# Design review: a minibinder for phosphoribosyl-AMP cyclohydrolase

The target was phosphoribosyl-AMP cyclohydrolase.

Target sequence: MKDWLDEIHWNSDGLVPAIAQDRKTGRVLMMAWMNREALSLTASENRAIYWSRSRGKLWRKGEESGHVQKLHELRLDCDADVIILMVEQIGGIACHTGRESCFYRVYEQSGWKTVDPVLKDPDAIYPAGH

Starting binder sequence: QNYYTPEELKEIMRKVMEAFDWIISDLEKELAKASGSERREIEARLRRVRRNKEKNRRFYLELIREAEAAQ

Structure prediction before any mutation:
């Protein structure tokens, strides 16, 4: 076996979905995408590095805000087509909305209800120019 | 809107500053090995990360002052 990245079932765009999960609480924080380079760098740099589909480039999570996702473990699912990152979320904010998690809405009574608080003003985290 | 005590904010700030220092250290190691356009790209990233570190340092210090004043 030559390369652990070859075991991954990349989709037709060369991407794999990646879920970040808090290592201590188990909270699912966000989902993003990784290409081969992003996953390789995540392992070697021990922090979450994603592929931004909209910008077409690497996204080093937290490089602007310091809200780095320090890597503790990478898991591959049984079909080898989803990654879980067990992380320490520095600063406690994974979402650009200022919430701990991007999964802050719950299906309730035929609608999507916001149930998690904004912990920090997103304008204070992401200064003008974003 | 600050949901944290001053002591919790100080701990968050410490970890955020350590995360920036970790990134800076990695970039400095890469810079030492780089040449040509690669060097210029790493230098630009380093300037941005250092600027972001200072911005966040000021942010957390002000947040801590506000939290202490509210006690």
């Amino acid at each position: 076996m030559k390369d652990w990245l070859d075991e991954i079932h990349w989709n037709s765009d060369g991407l794999v979905p990646a879920i970040a999960q808090d290592r201590k609480t188990g909270r699912v924080l966000m989902m993003a995408w990784m290409n081969r380079e992003a996953l390789s760098l995540t392992a070697s740099e021990n922090r979450a590095i994603y592929w931004s589909r909209s910008r077409g480039k690497l996204w080093r999570k937290g490089e602007e805000s310091g809200h780095v996702q320090k890597l503790h473990e990478l898991r591959l699912d049984c079909d080898a087509d989803v990654i879980i990152l067990m992380v320490e979320q520095i600063g406690g904010i994974a979402c650009h909305t200022g919430r701990e998690s991007c999964f802050y809405r719950v299906y309730e009574q035929s609608g999507w209800k916001t149930v998690d608080p904004v912990l920090k003003d997103p304008d204070a985290i992401y200064p003008a120019g974003h | 809107q600050n949901y944290y005590t001053p002591e919790e904010l100080k701990e968050i700030m410490r970890k955020v500053m350590e995360a920036f220092d970790w990134i800076i250290s990695d970039l400095e190691k890469e810079l030492a090995k780089a040449s040509g356009s690669e060097r210029r790209e790493i230098e630009a990233r380093l300037r941005r990360v250092r600027r972001n570190k200072e911005k966040n340092r000021r942010f957390y210090l002000e947040l801590i002052r506000e939290a202490e004043a509210a006690q």

All structures and effects on binding were predicted by a model, not measured.

## Design 1: A19F and R45E

With A19F and R45E, the binder was predicted to bind much more weakly than the starting sequence, which remained the baseline. Binder A19, on helix 1, had rested against target V68. R45, on helix 2, had formed a salt bridge with target E63. The model could not place the edited binder reliably, so crowding by phenylalanine and repulsion between glutamates were only possible explanations.

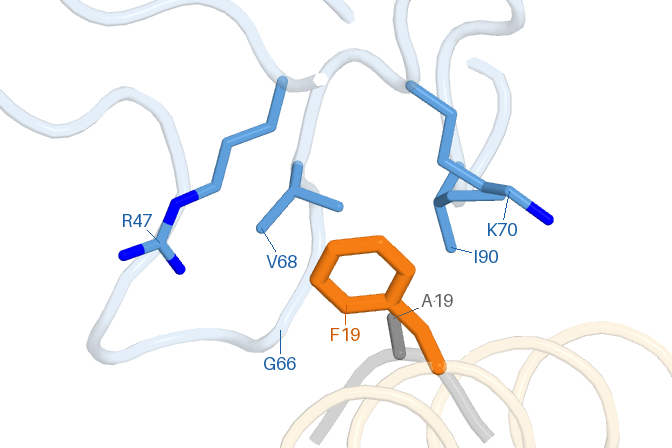
A19F near target R47, G66, V68, K70 and I90, with the old side chain gray, the new one orange and target residues blue. These views use one predicted model apiece and draw its polar contacts as dashes; the text counts only contacts that most of the models share.

## Design 2: V16L

V16L tightened predicted binding and became the baseline. On helix 1, valine had touched target G66, whereas leucine reached both G66 and H67. The longer hydrophobic side chain probably filled the space against this loop better. Elsewhere, binder D26 gained a salt bridge with target R47.

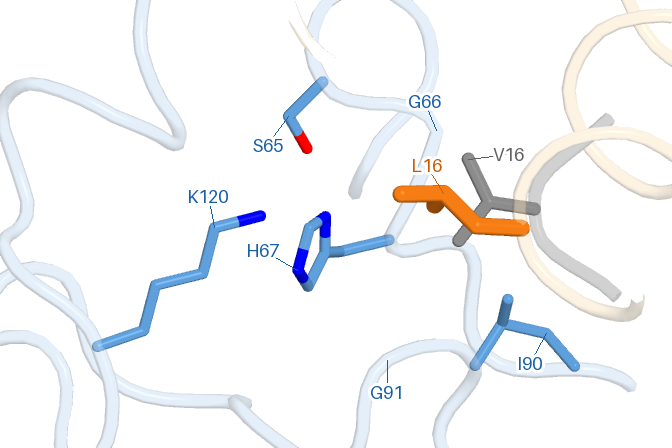
V16L with target S65, G66, H67, I90, G91 and K120.

## Design 3: D26E and F59W

D26E and F59W left predicted binding about the same, and the baseline stood. On helix 1, E26 gave up aspartate's salt bridge with target R47 but also escaped the like charge of target E45, changes that may have cancelled. On helix 2, tryptophan lay against target K120 and A124 just as phenylalanine had.

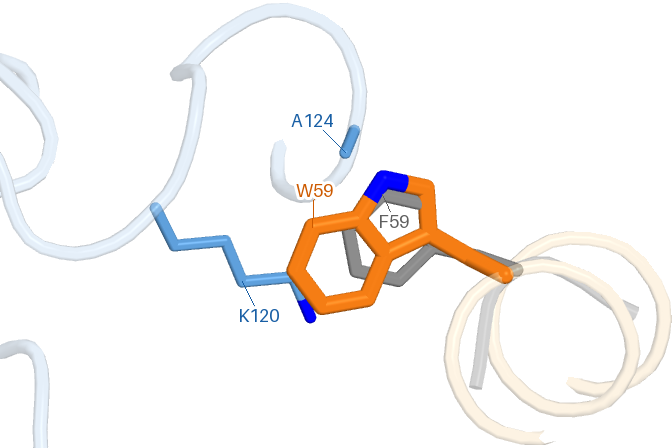
F59W beside target K120 and A124.

## Design 4: F20Y and N52H

The design carrying F20Y and N52H was much less likely to bind, by the model, and was dropped. Binder Y20 kept phenylalanine's packing on target S65 and G66 and added hydrogen bonds to the backbone of E64 through G66. On helix 2, H52 touched target E64 and P127 but lacked asparagine's hydrogen bond to the E64 backbone. That loss, or the cost of burying a hydroxyl, may have outweighed the new bonds.

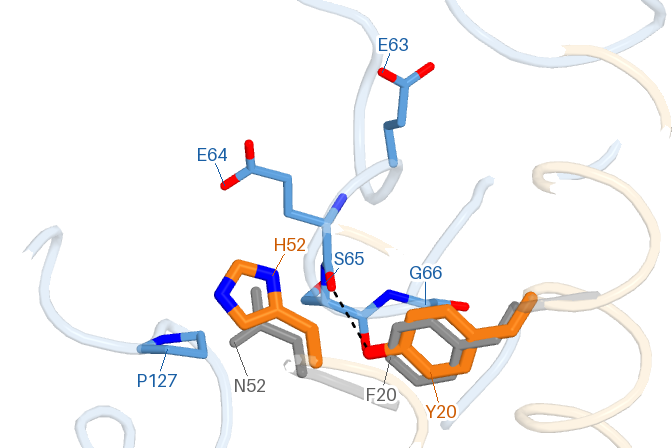
F20Y and N52H with target E63 through G66 and P127.

## Design 5: Y60D and L61E

Together, Y60D and L61E were predicted to make binding tighter, and both entered the baseline. On helix 2, tyrosine had packed against target K120 and hydrogen-bonded to it; aspartate formed a salt bridge instead. Binder position 61 had no stable contact before or after. Pairing with the lysine's positive charge was a plausible cause, although neither edit was tested alone.

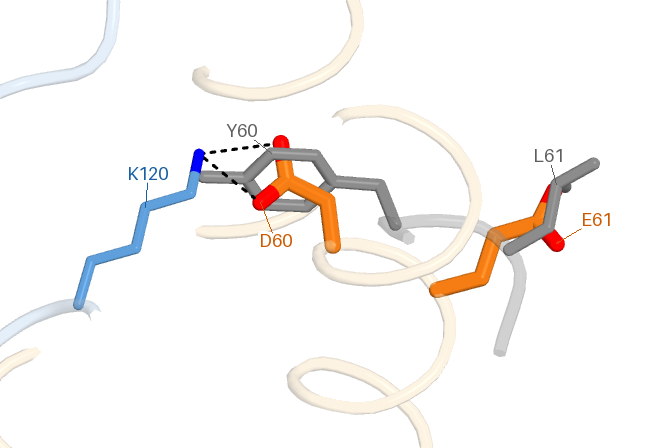
Y60D and L61E with target K120.

## Design 6: Y3R and F20L

Y3R with F20L weakened predicted binding, so neither was kept. In the binder's N-terminal loop, arginine replaced tyrosine's hydrogen bond to target E100 with a salt bridge but lost its packing on target L119. Binder L20 still met target S65 and G66. Losing the broad surface of either aromatic ring could have been responsible.

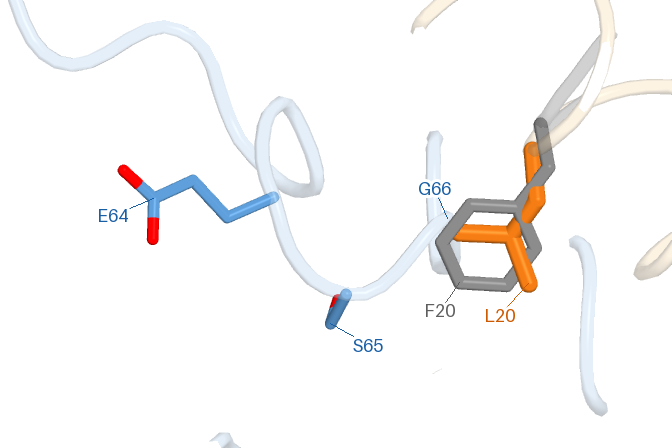
F20L near target E64, S65 and G66.

## Design 7: I12H and F20T

I12H and F20T made binding much less likely, by the model, and were discarded. On helix 1, I12 had covered target G91, and F20 had covered target S65 and G66. Histidine only grazed target G91 and G92, and threonine hardly reached G66. Glycine leaves the backbone exposed, and these more polar replacements apparently covered it poorly.

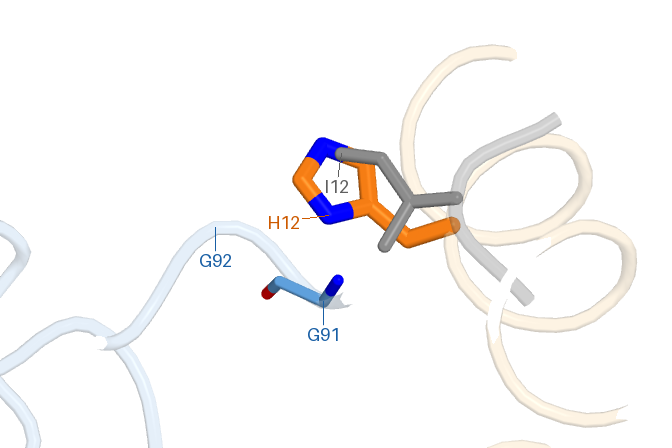
I12H beside target G91 and G92.

## Design 8: F20L and I23K

Combining F20L with I23K gave much weaker predicted binding, leaving the baseline unchanged. Binder L20 held on to target G66 but lost S65. On helix 1, K23 formed a salt bridge with target E63, where isoleucine had packed. The new charge pair may not have repaid the loss of hydrophobic contact.

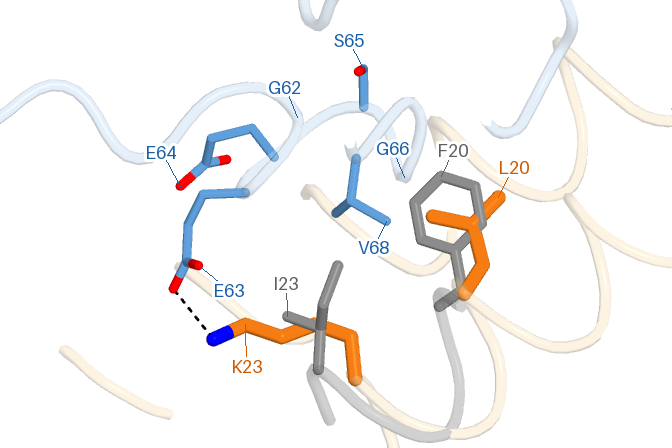
F20L and I23K with target G62 through G66 and V68.

## Design 9: A19Y

With A19Y alone, the design was predicted to bind much more weakly and was set aside. Alanine had only brushed target G66, V68 and I90. Tyrosine pressed against V68 and I90, while binder I23 lost contact with target E63. The ring probably took up room that helix 1 needed to seat closely.

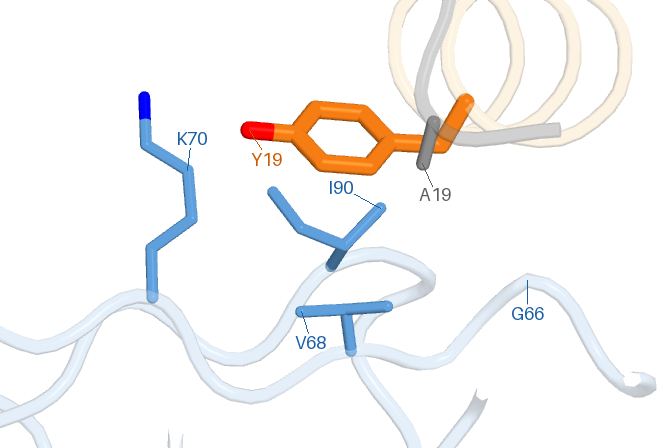
A19Y among target G66, V68, K70 and I90.

## Design 10: N52Y and N56L

N52Y and N56L lowered the modelled likelihood of binding and were not retained. Both helix 2 asparagines had hydrogen-bonded to the target backbone, N52 at E64 and N56 at A124 and I125. Their replacements offered only packing, tyrosine on target E64 and leucine on target P127, and the binder shifted. The amides had probably helped fix its position.

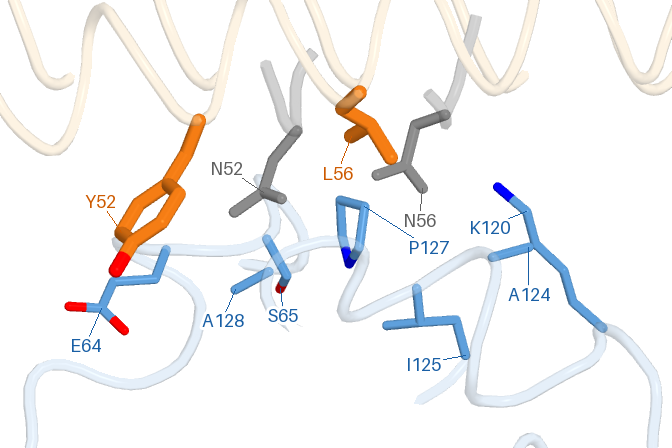
N52Y and N56L with target residues including E64, A124, I125 and P127.

## Design 11: A19F and K55F

After A19F and K55F, predicted binding was far weaker, and the baseline stayed. Binder F19 leaned on target V68, K70 and I90, possibly crowding the site as suspected for tyrosine. On helix 2, F55 touched target A124 and P127 but could not replace lysine's hydrogen bonds to the backbone of target D123 and Y126.

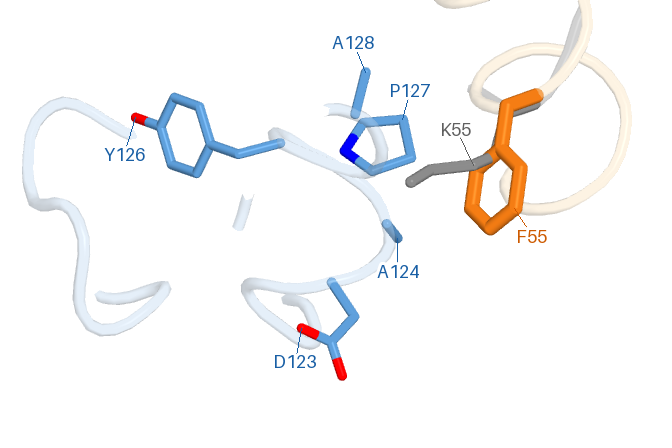
K55F near target D123, A124, Y126, P127 and A128.

## Design 12: Y3I and I23Y

The Y3I and I23Y design was less likely to bind, by the model, and went no further. Binder I3 kept the contact with target L119 but lost the hydrogen bond to target E100. Y23 met target E63 as isoleucine had, while binder R45 switched its salt bridge from target E63 to E64. Either the lost bond or this rearrangement could have mattered.

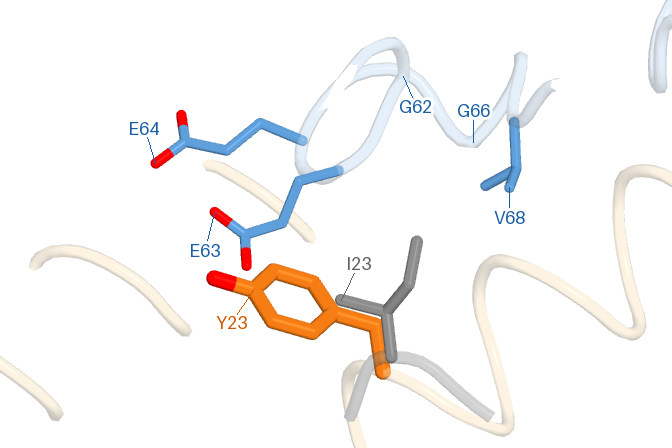
I23Y with target G62, E63, E64, G66 and V68.

## Design 13: F20L and K55F

Pairing F20L with K55F led to weaker predicted binding, and the baseline held. Binder L20 preserved packing on target S65 and G66. F55 rested on target P127 without lysine's backbone hydrogen bonds, and binder N56 lost its bond to target I125, as in design 11. This suggested a role for the polar network, though K55F was never tested alone.

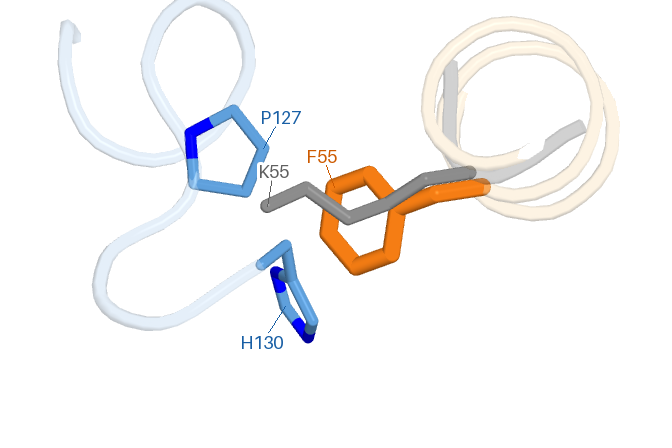
K55F near target P127 and H130, with the old binder overlaid on the new pose.

## Design 14: Q1S and S37G

With Q1S and S37G, the binder was predicted to bind more tightly and became the baseline. At its N-terminus, serine skimmed target L119, where glutamine had made no lasting contact. Position 37, on helix 2, stayed off the interface. Binder W22 and I23 gained packing on target V68, but the edited residues' own contacts did not explain the result.

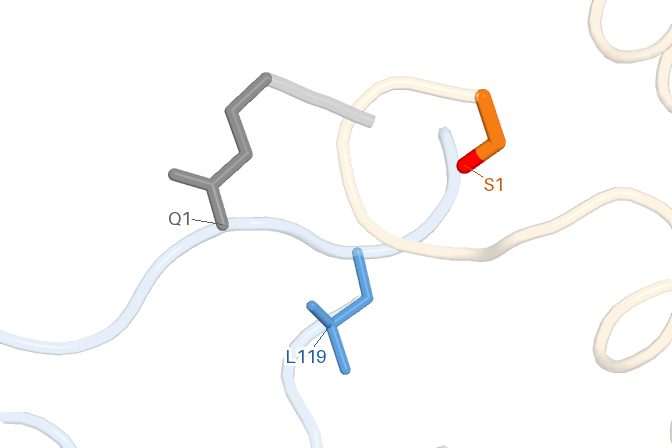
Q1S near target L119, with the old binder overlaid on the new pose.

## Design 15: D26E and R51A

D26E and R51A made no clear difference to predicted binding and were not adopted. Binder D26 had sat near the like charge of target E45, while E26 had no consistent partner. Position 51, on helix 2, had none with either side chain. Neither position appeared to contribute much.

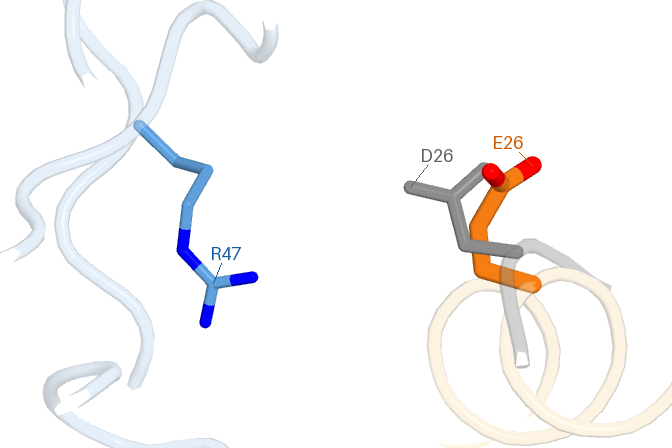
D26E beside target R47.

## Design 16: Y3Q and V49K

Y3Q plus V49K left the design far less likely to bind, by the model, and both were dropped. Binder Y3 had lain against target P117 and L119, and V49, on helix 2, against target E63 and E64. Lysine might have seemed a match for those glutamates, but no dependable complex emerged to show what either edit did.

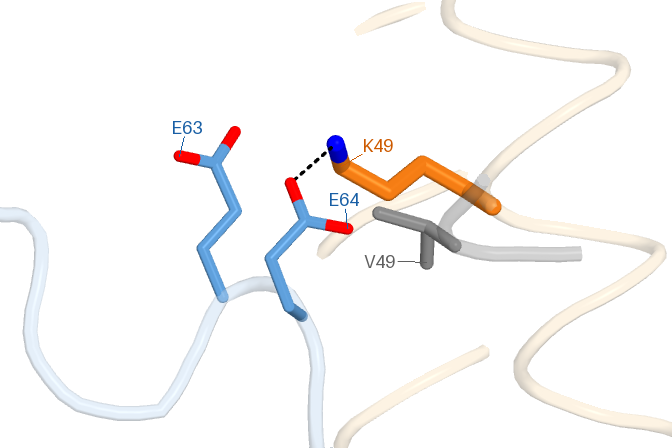
V49K with target E63 and E64.

## Design 17: M13D and F59N

M13D and F59N produced tighter predicted binding and joined the baseline. Position 13, on helix 1, did not engage the target in either form, and binder N59 touched target A124 as phenylalanine had. Binder L16 gained packing on target G91, so the helices may have settled differently, but the direct contacts left the gain unexplained.

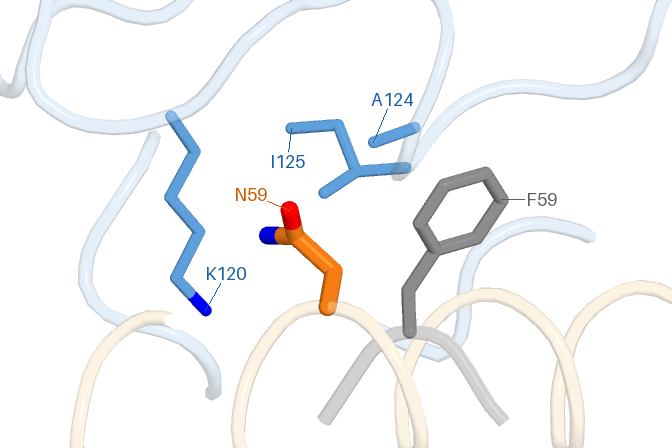
F59N near target K120, A124 and I125.

## Design 18: V49F and D60T

The binder with V49F and D60T was predicted to bind more weakly and was not kept. Phenylalanine packed against target E63 and E64, which valine had only lightly touched in this baseline. Threonine lost aspartate's salt bridge to target K120, a plausible cost that agreed with design 5, although the added bulk could also have hurt.

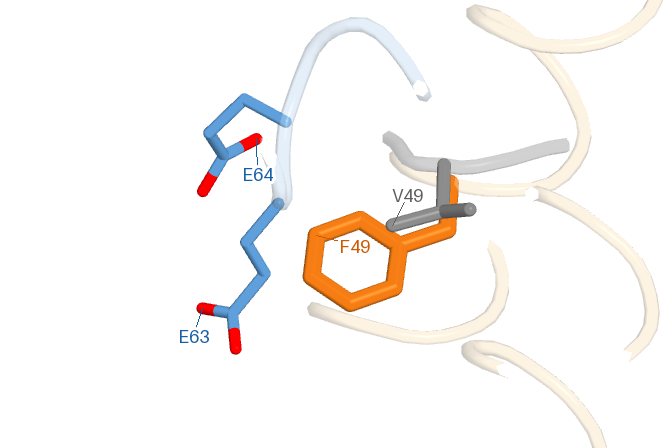
V49F beside target E63 and E64.

## Design 19: K15H and L63Q

K15H and L63Q made binding less likely, by the model, so the baseline remained. On helix 1, K15 had formed a salt bridge with target E88 despite the nearby positive charge of target K24; histidine merely brushed target I90. On helix 2, L63 had packed against target K120, which glutamine scarcely contacted. Either loss could have accounted for the result.

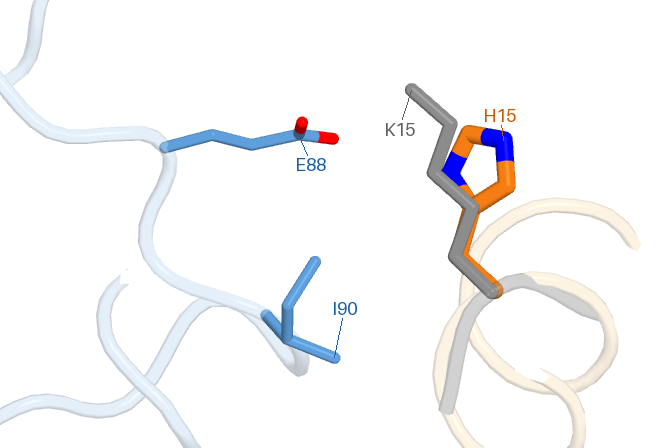
K15H with target E88 and I90.

## The final design and what the predictions favored

Design 17 was the best overall, carrying Q1S, M13D, V16L, S37G, F59N, Y60D and L61E. It was predicted to bind much more tightly than the starting binder, with a confidently modelled interface.

Final sequence: SNYYTPEELKEIDRKLMEAFDWIISDLEKELAKASGGERREIEARLRRVRRNKEKNRRNDEELIREAEAAQ

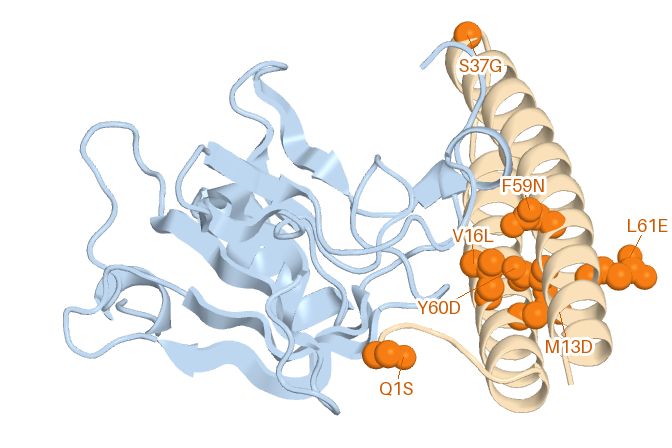
The final complex, with the target pale blue, the binder pale orange and side chains that differ from the start as orange spheres.

On binder helix 1, the predictions favored hydrophobic side chains against the target's glycine-containing loops: I12 on G91, L16 on G66, H67, I90 and G91, F20 on S65 and G66, and I23 on E63. Leucine at 16 and a small residue at 19 had the clearest support, since only those positions were edited alone. Every design that replaced F20 or I23 fared worse, though always with a second edit.

On helix 2, they favored hydrogen-bond donors facing the target backbone: binder N52 to E64, K55 to D123 and Y126, and N56 to I125. Around these, binder K15, R45 and R48 paired with target E88, E63 and E64, respectively. Target K120 was met by the binder's acidic D60 and hydrophobic L63. Binder positions 26, 51 and 59 appeared tolerant of the edits tried.

The predictions argued against aromatic rings at binder position 19. Less directly, they disfavored polar replacements at 12, 20 and 23, bulky hydrophobic residues at 52, 55 and 56, and removing the charges at 15 and 60. Overall, they favored close hydrophobic packing without crowding, with the existing backbone hydrogen bonds preserved.